Client: My target is (P)ppGpp synthetase from Orientia tsutsugamushi, possibly just one domain of it: MNQDKVELLLIKLLDRLNNIKTIFIKPAKRRQEIILETQQEFIPLAEYLKLPKIAIELNKYCELYAT

The starting binder is this antibody Fv: VH: EVQLVESGGGLVQPGGSLRLSCAASGFTFGSYNMNWVRQAPGKGLEWVGEIKRKKDSYTTHYAESVKGRFTISRDDSKNSLYLQMNSLKTEDTAVYYCARALKIRIGGTLFPFAVDPWGQGTTVTVSS VL: DIVMTQTPLSLSVTPGQPASISCKSSQSLVDDNGDSVLNWVLQKPGQSPQRLIYEASNRDSGVPDRFSGSGSGTDFTLKISRVEAEDVGVYYCMQFLDPLTFGQGTKLEIK

The predicted pose of the binder on its target:
């Protein structure tokens, strides 16, 4: 993976981490979509990039707001 | 630490059956596609088949040499991948490896990531 | 299926000398992002395969900088600038566009 692609994916990953902390202000359907996408795409991305602390934190917020 | 551990290999007669297992740890198993790859003695690597993650409906694909004889399955609750091998032939003699693969979609763009960990392998010997 | 063809199939090298391995695919390996979905993998004697180079040119973590990958589309090259004894084993190119396929392998030996 080239430098620019890695940097882009890191930015998207960190942006998701920041945004997931406040998804409680979103309508329930939108919250469910964000949680599902985070679990299916962002958590595996964090694991692949060797960022396990970010993967754990994303999952914490997914579990916290899964209602 | 990401780990894949294959088991279930052994000696079997032609026409027999074996079931291989691959135990996964250190990653979110259900988010990854899984593959079986084999290596006959003194030969190169050969893809056997794949099973997609749940998001992609657990779809399976097989190499022509094993179609109709081999079945791949997974149990995400047990972090386990399986290979059911029926109607075994001497040509199936090999070390069998499991391997993970990832395809993710971010912002409408598909990112394929190749497998970086391989298991240690389990040996299948098909002989009279 | 995409056929991967490696040359040479065997290589005997004096320590300190360069080595070069070619891999050609039967069709383009360029994905939707413009990246080549081609890895180089080393299998050392008695070991499982392990990745050296991903996406044609990127060294994996811990891989010495004497290893370099180049190429795109259908033609790829792995180079070792100065071969060392620890580099012995079989080198495979592999593609993961779909389904996974491998080159035949190139056995590297020390002369």
């Amino acid at each position: 993976m080239n430098q620019d692609k890695v940097e882009l994916l890191l930015i998207k990953l960190l942006d998701r981490l920041n945004n997931i902390k406040t998804i409680f202000i979103k309508p329930a359907k939108r919250r469910q979509e964000i949680i599902l996408e985070t679990q299916q795409e962002f958590i595996p991305l964090a694991e692949y990039l060797k960022l396990p602390k970010i993967a754990i934190e994303l999952n914490k917020y997914c579990e916290l707001y899964a209602t | 630490e990401v780990q894949l551990v294959e088991s279930g290999g052994g000696l079997v007669q032609p026409g027999g059956s074996l079931r291989l297992s691959c135990a996964a740890s250190g990653f979110t198993f259900g988010s990854y596609n899984m593959n079986w790859v084999r290596q006959a003695p003194g030969k190169g690597l050969e893809w056997v088949g794949e099973i997609k993650r749940k998001k992609d409906s657990y779809t399976t694909h097989y190499a022509e040499s094993v179609k109709g004889r081999f079945t791949i399955s997974r149990d995400d609750s047990k972090n386990s991948l399986y290979l059911q091998m029926n109607s075994l032939k001497t040509e199936d003699t090999a070390v069998y490896y499991c391997a993970r693969a990832l395809k993710i979609r971010i912002g409408g763009t598909l990112f394929p990531f190749a497998v970086d960990p391989w298991g240690q392998g389990t040996t299948v010997t098909v002989s009279s | 299926d995409i056929v991967m063809t490696q040359t040479p199939l065997s290589l005997s090298v004096t320590p300190g000398q360069p080595a070069s391995i070619s891999c050609k695919s039967s069709q383009s390996l360029v994905d939707d992002n413009g990246d080549s979905v081609l890895n180089w993998v080393l299998q050392k004697p008695g070991q499982s395969p392990q990745r050296l180079i991903y996406e044609a040119s990127n060294r994996d973590s811990g891989v010495p900088d004497r290893f370099s990958g180049s190429g795109s589309g259908t033609d790829f090259t792995l180079k070792i600038s100065r071969v060392e004894a620890e580099d012995v084993g079989v080198y495979y190119c592999m593609q993961f566009l779909d389904p996974l396929t491998f080159g035949q392998g190139t056995k590297l030996e020390i002369k």

What does the site look like?

Consultant: Every structure and outcome here is a computational prediction, and none comes from an assay. Numbering runs sequentially along each chain, without an antibody scheme.

The site is mostly helical. Heavy-chain CDR-H3 covers a largely hydrophobic patch formed by target L9, F42, P44, L45 and Y48. CDR-H1 reaches target P44 and E47, while CDR-H2 meets target Q40 and E41. The light chain sits by the target's M1 and K5.

Client: How does heavy-chain K55->A fare?

Consultant: It ranks higher than the start and becomes the baseline. This CDR-H2 lysine lies against target Q40 and forms a salt bridge with target E41. Alanine keeps only the Q40 contact, and heavy-chain T28 and L102 also lose some contact. These losses don't explain the gain, though the bridge may be worth less than the cost of immobilizing and desolvating a lysine.

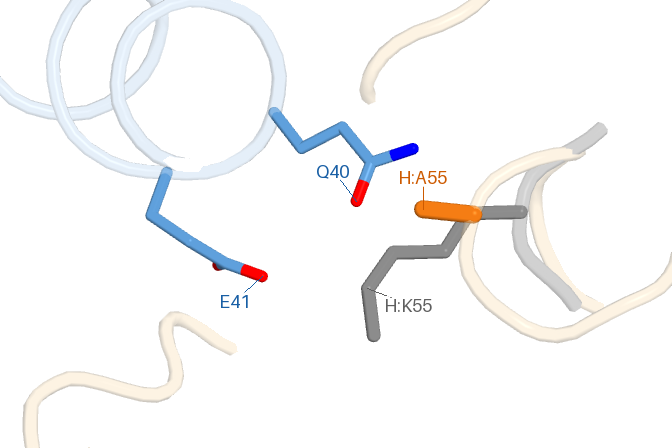
Heavy-chain K55->A beside target Q40 and E41, with the old side chain gray, the new one orange and target residues blue. Each close-up shows one of several predicted models, with close polar atoms joined by dashes; the text counts only contacts that most of the models share.

Client: What about heavy-chain F111->Q?

Consultant: That replacement is predicted to be deleterious. Both side chains touch target L9 from CDR-H3, but a polar amide is probably a poorer partner for leucine than a phenyl ring. Added contacts from heavy-chain I106 and light-chain E55 don't compensate, so F111 stays.

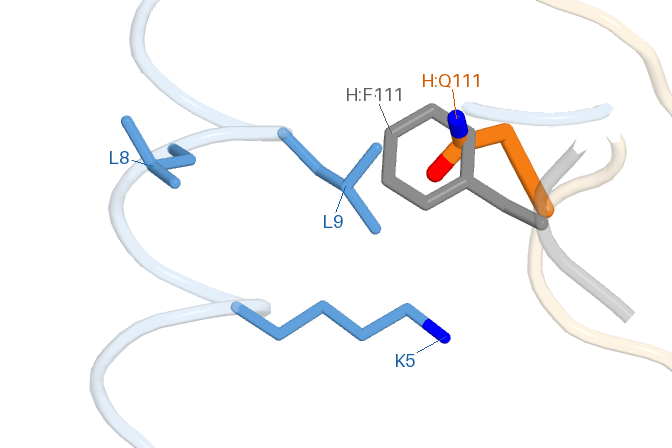
Heavy-chain F111->Q with target K5, L8 and L9.

Client: And heavy-chain R53->G?

Consultant: The variant is inferior to the baseline by the score. In CDR-H2, arginine hydrogen-bonds to the backbone of target Q40 and pairs with the charge of target E41. Glycine offers neither interaction. CDR-H1 gains contacts, but heavy-chain F113 loses target L9 and L45, which suggests that the binder shifts without this anchor.

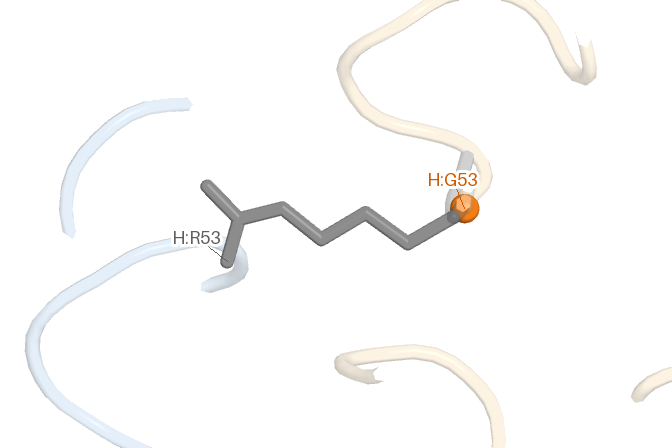
Heavy-chain R53->G, with the old binder laid onto the new pose.

Client: What happens with heavy-chain I104->R?

Consultant: It is expected to be a far weaker binder. In the baseline, this CDR-H3 isoleucine rests against target E41. Arginine might seem a natural partner for glutamate, but the variant cannot be placed reliably, so its contacts are unknown. A long, charged side chain may simply not fit so near the hydrophobic patch.

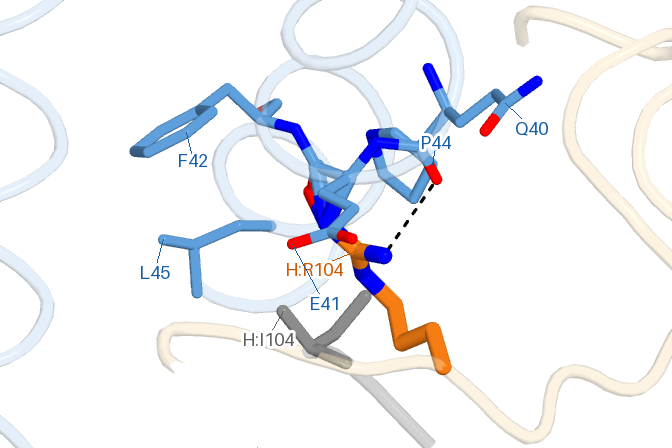
Heavy-chain I104->R with target Q40, E41, F42, P44 and L45.

Client: How about light-chain Y54->R?

Consultant: It is predicted to be neutral, and the baseline is unchanged. This framework tyrosine touches target M1 and hydrogen-bonds to its backbone. Arginine makes no lasting contact, while heavy-chain F111 picks up target L8. The tyrosine's hold on M1 seems to contribute little.

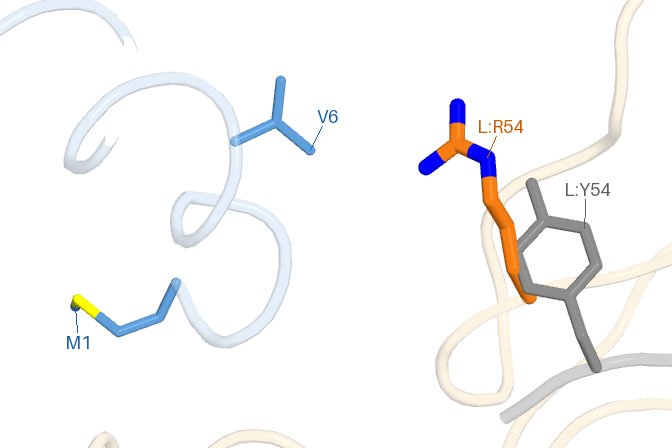
Light-chain Y54->R with target M1 and V6.

Client: What does heavy-chain R53->Y do?

Consultant: It ranks lower. Tyrosine only grazes target Q40 and E41, giving up arginine's backbone hydrogen bond and salt bridge. Since glycine and tyrosine both fall short, the position probably depends on arginine's charge and reach, which bulk alone cannot supply.

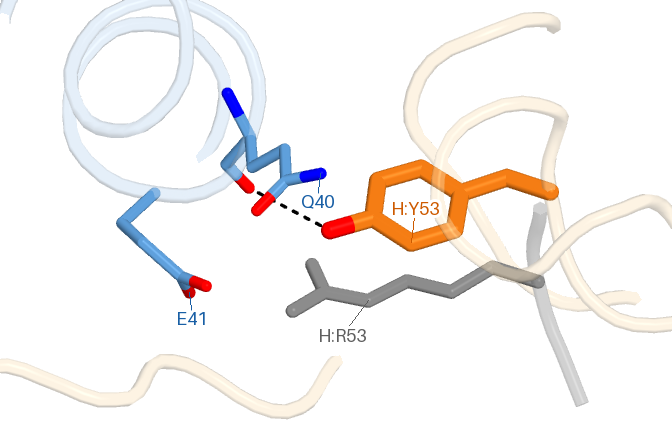
Heavy-chain R53->Y with target Q40 and E41.

Client: And heavy-chain I106->D?

Consultant: That is predicted to be very harmful. The CDR-H3 isoleucine sits against target F42, whereas the aspartate variant has no dependable modelled arrangement. A likely cause is the cost of stripping water from a carboxylate to set it against a nonpolar surface.

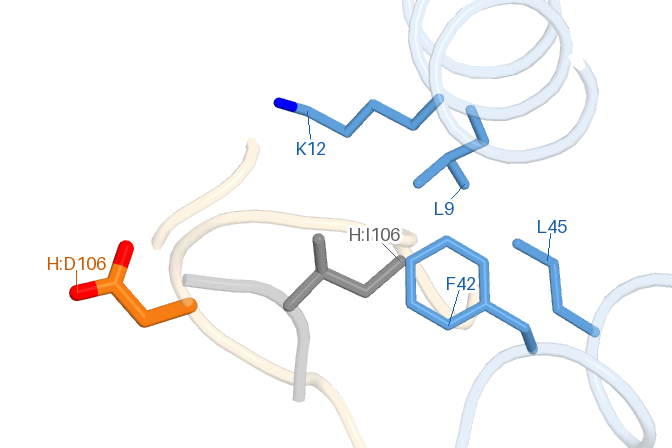
Heavy-chain I106->D, laid onto the earlier design's pose, with target L9, K12, F42 and L45.

Client: Where does heavy-chain F113->L land?

Consultant: It is superior by the score and joins heavy-chain K55->A in the baseline. Phenylalanine at this CDR-H3 position spans target M1, L9, L45 and Y48, and leucine keeps only Y48. However, heavy-chain Y32 and L102 now meet target P44, and Y32 hydrogen-bonds to target E47. The smaller side chain may let the neighboring loops settle more snugly.

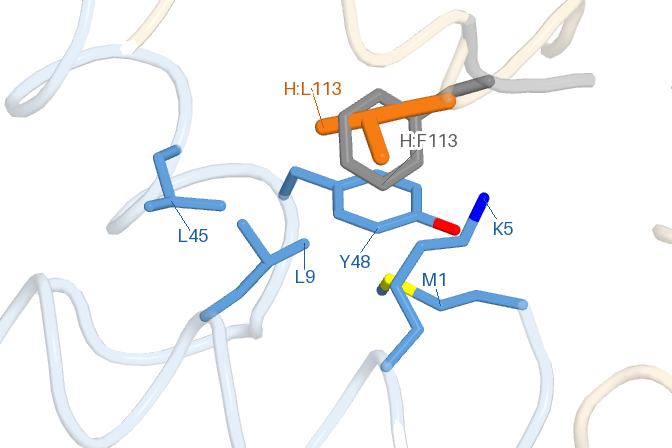
Heavy-chain F113->L with target M1, K5, L9, L45 and Y48.

Client: What about heavy-chain T28->Y?

Consultant: It is predicted to be beneficial and is carried into the baseline. This CDR-H1 threonine hydrogen-bonds to target E47 through both its side chain and its backbone. Tyrosine keeps the backbone bond and lies against target I43, E47, A55 and N59. Covering that extra helical surface plausibly outweighs the lost side-chain bond.

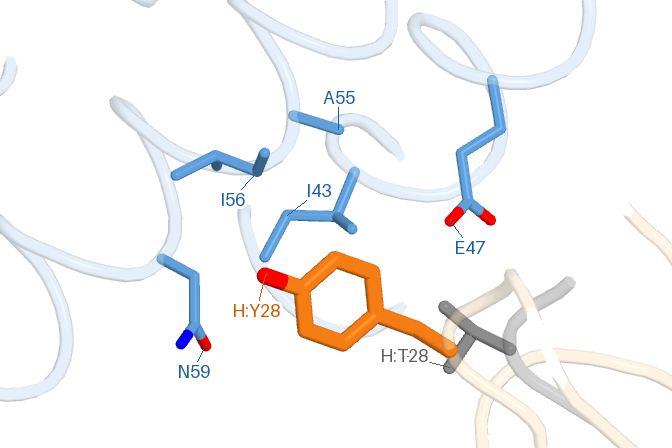
Heavy-chain T28->Y with target I43, E47, A55, I56 and N59.

Client: How does heavy-chain L102->W compare?

Consultant: It ranks far lower than the baseline. Leucine in CDR-H3 touches both target P44 and Y48, while tryptophan retains only Y48. Its broad, rigid ring may be unable to nestle between these residues on successive helical turns, although the lost contact alone hardly explains so large a drop.

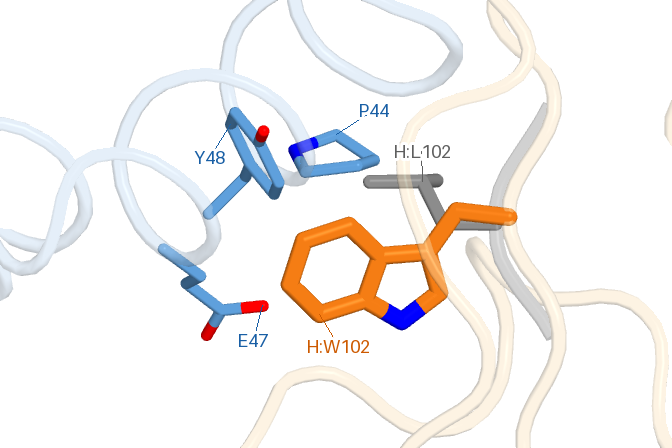
Heavy-chain L102->W with target P44, E47 and Y48.

Client: What if the phenylalanine returns, with heavy-chain L113->F?

Consultant: The variant is expected to be a weaker binder, so leucine stays. Either residue touches target Y48, but with phenylalanine, heavy-chain L102 and A114 lose their contact with that tyrosine. Heavy-chain I106 gains target L9 without making up the difference. This supports the idea that the larger ring hinders its neighbors.

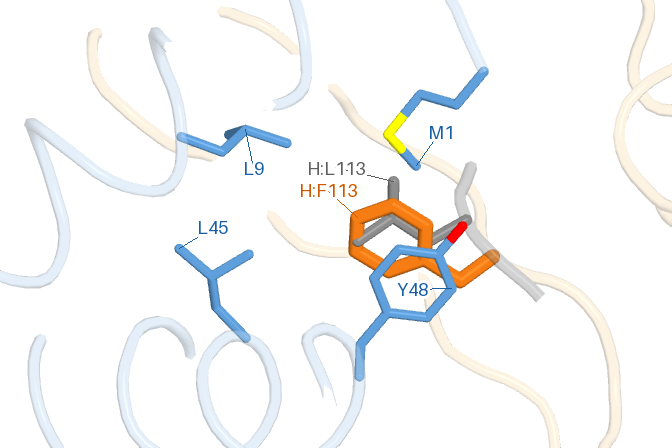
Heavy-chain L113->F with target M1, L9, L45 and Y48.

Client: And heavy-chain L102->G?

Consultant: It is predicted to be strongly deleterious. Glycine gives up leucine's contacts with target P44 and Y48. Some contacts form elsewhere, but target E41 loses both its salt bridge to heavy-chain R53 and its hydrogen bond to the backbone of heavy-chain R105. Together with the tryptophan result, this suggests that the spot needs a nonpolar side chain of about leucine's size.

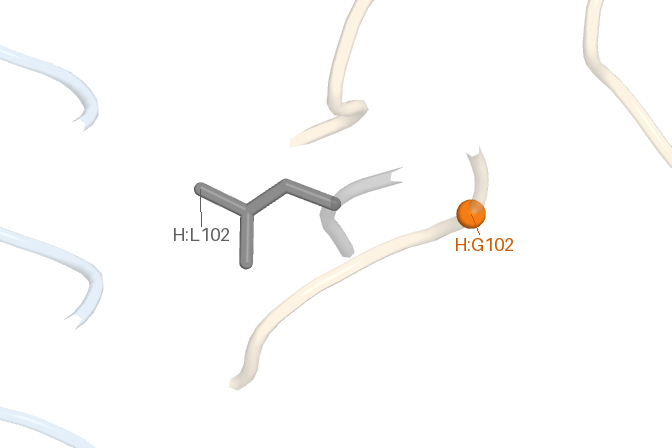
Heavy-chain L102->G, with the old binder superimposed on the new pose.

Client: What comes of light-chain E55->V?

Consultant: It is inferior by the score. The CDR-L2 glutamate touches target M1, hydrogen-bonds to the backbone of target M1 and N2, and forms a salt bridge with target K5. Valine still touches M1 but cannot make those polar bonds. A new backbone hydrogen bond from light-chain N33 to target K5 apparently cannot stand in for the carboxylate.

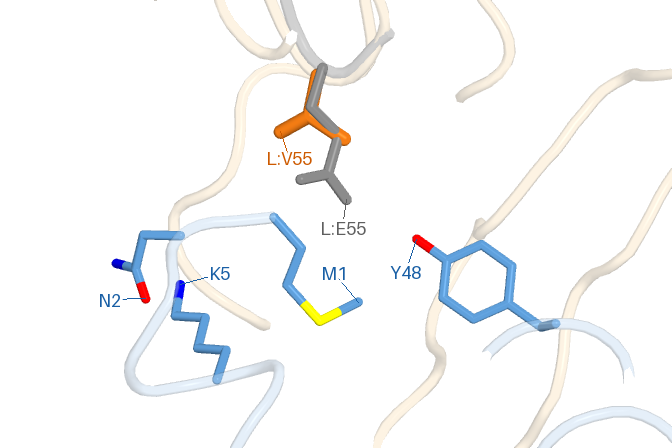
Light-chain E55->V with target M1, N2, K5 and Y48.

Client: How about heavy-chain L113->I?

Consultant: It ranks lower. Isoleucine meets target Y48 as leucine does, and the light chain gains contacts. Yet heavy-chain Y28, S31 and Y32 lose their contacts with target N59, Q39 and P44, respectively. Branching closer to the backbone may alter how CDR-H3 sits, easing CDR-H1 away from the target.

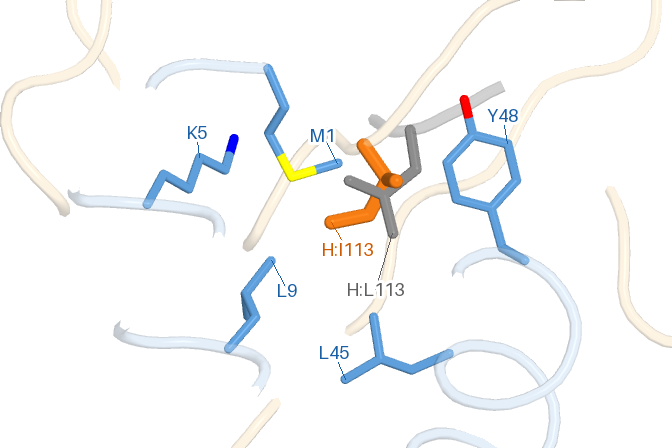
Heavy-chain L113->I with target M1, K5, L9, L45 and Y48.

Client: What is the prediction for light-chain F96->T?

Consultant: It is expected to be a much weaker binder. Neither residue at this CDR-L3 position has a persistent contact with the target, so contacts don't explain the result. The ring may support CDR-H3 or the pairing of the heavy and light chains.

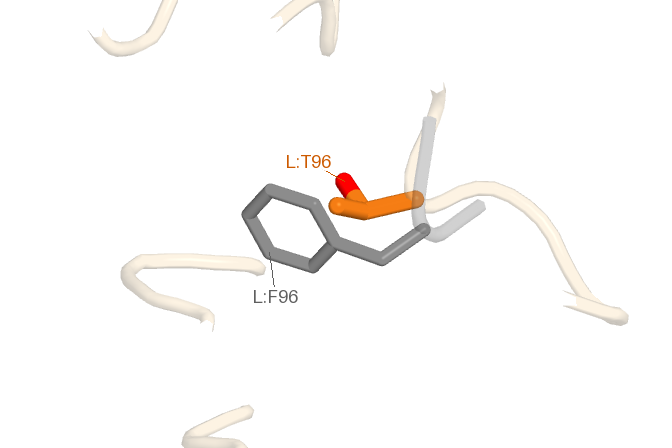
Close-up of light-chain F96->T.

Client: And light-chain Y54->I?

Consultant: It is predicted to be harmless, with no clear gain, so the baseline keeps tyrosine. Isoleucine lets go of target M1, as arginine does at this position. Such different side chains giving the same outcome suggests that this contact is dispensable.

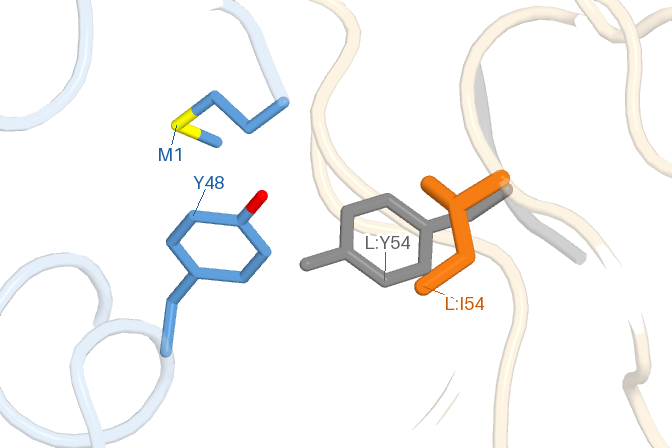
Light-chain Y54->I with target M1 and Y48.

Client: What about heavy-chain Y32->L?

Consultant: That replacement is predicted to be harmful. The CDR-H1 tyrosine rests on target P44 and hydrogen-bonds to target E47. Leucine only brushes P44 and has no hydroxyl to offer E47. Hydrophobicity alone seems insufficient where tyrosine supplies both a flat face for proline and a donor for glutamate.

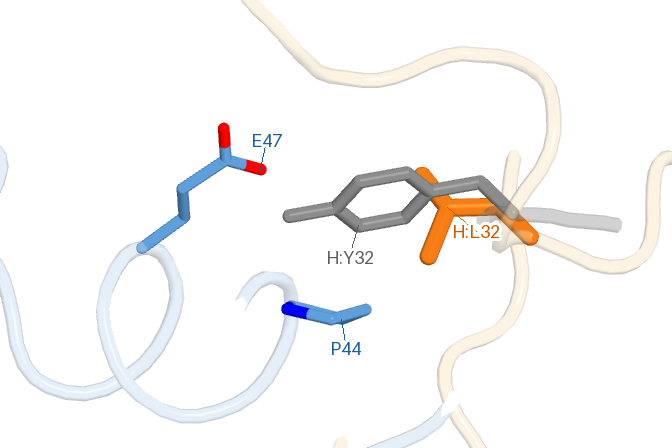
Heavy-chain Y32->L with target P44 and E47.

Client: Which design comes out best overall?

Consultant: It is the variant with heavy-chain T28->Y + K55->A + F113->L: VH: EVQLVESGGGLVQPGGSLRLSCAASGFYFGSYNMNWVRQAPGKGLEWVGEIKRKADSYTTHYAESVKGRFTISRDDSKNSLYLQMNSLKTEDTAVYYCARALKIRIGGTLFPLAVDPWGQGTTVTVSS VL: DIVMTQTPLSLSVTPGQPASISCKSSQSLVDDNGDSVLNWVLQKPGQSPQRLIYEASNRDSGVPDRFSGSGSGTDFTLKISRVEAEDVGVYYCMQFLDPLTFGQGTKLEIK

It ranks far higher than the start, though confidence in its predicted interface is only moderate.

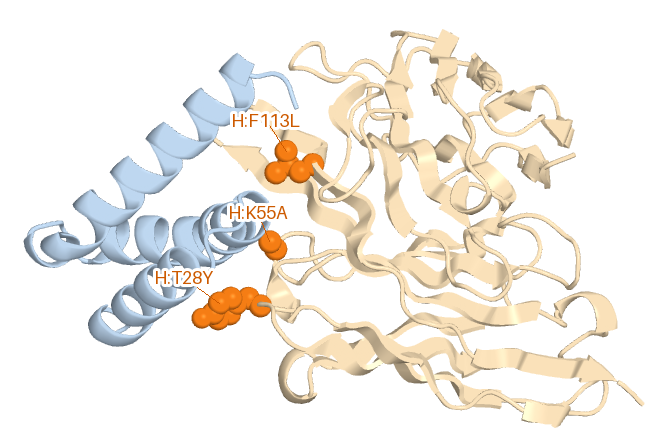
The whole final complex, with the target pale blue, the binder pale orange and the side chains that differ from the start as orange spheres.

Client: So what does this target want from a binder?

Consultant: The predictions favor a closely fitted, nonpolar CDR-H3. That means heavy-chain L102 against target P44 and Y48, I104 against target E41 and L45, I106 against target K12 and F42, F111 against target K5 and L9, and L113 against target Y48. Shape appears to matter as much as hydrophobicity, since leucine outranks both phenylalanine and isoleucine at heavy-chain 113.

Around that core, they favor tyrosines at heavy-chain 28 and 32, which cover helical surface and hydrogen-bond to target E47, the former through its backbone. They also favor charged residues that bond to the target's backbone as well as to an opposite charge, namely heavy-chain R53 by target E41 and light-chain E55 by target K5. Alanine is preferred to lysine at heavy-chain 55, and light-chain 54 tolerates arginine or isoleucine.

The predictions argue most against charge at heavy-chain 104 or 106, a very large or absent side chain at heavy-chain 102, and trading light-chain F96 for a small polar residue, even though it makes no lasting contact with the target.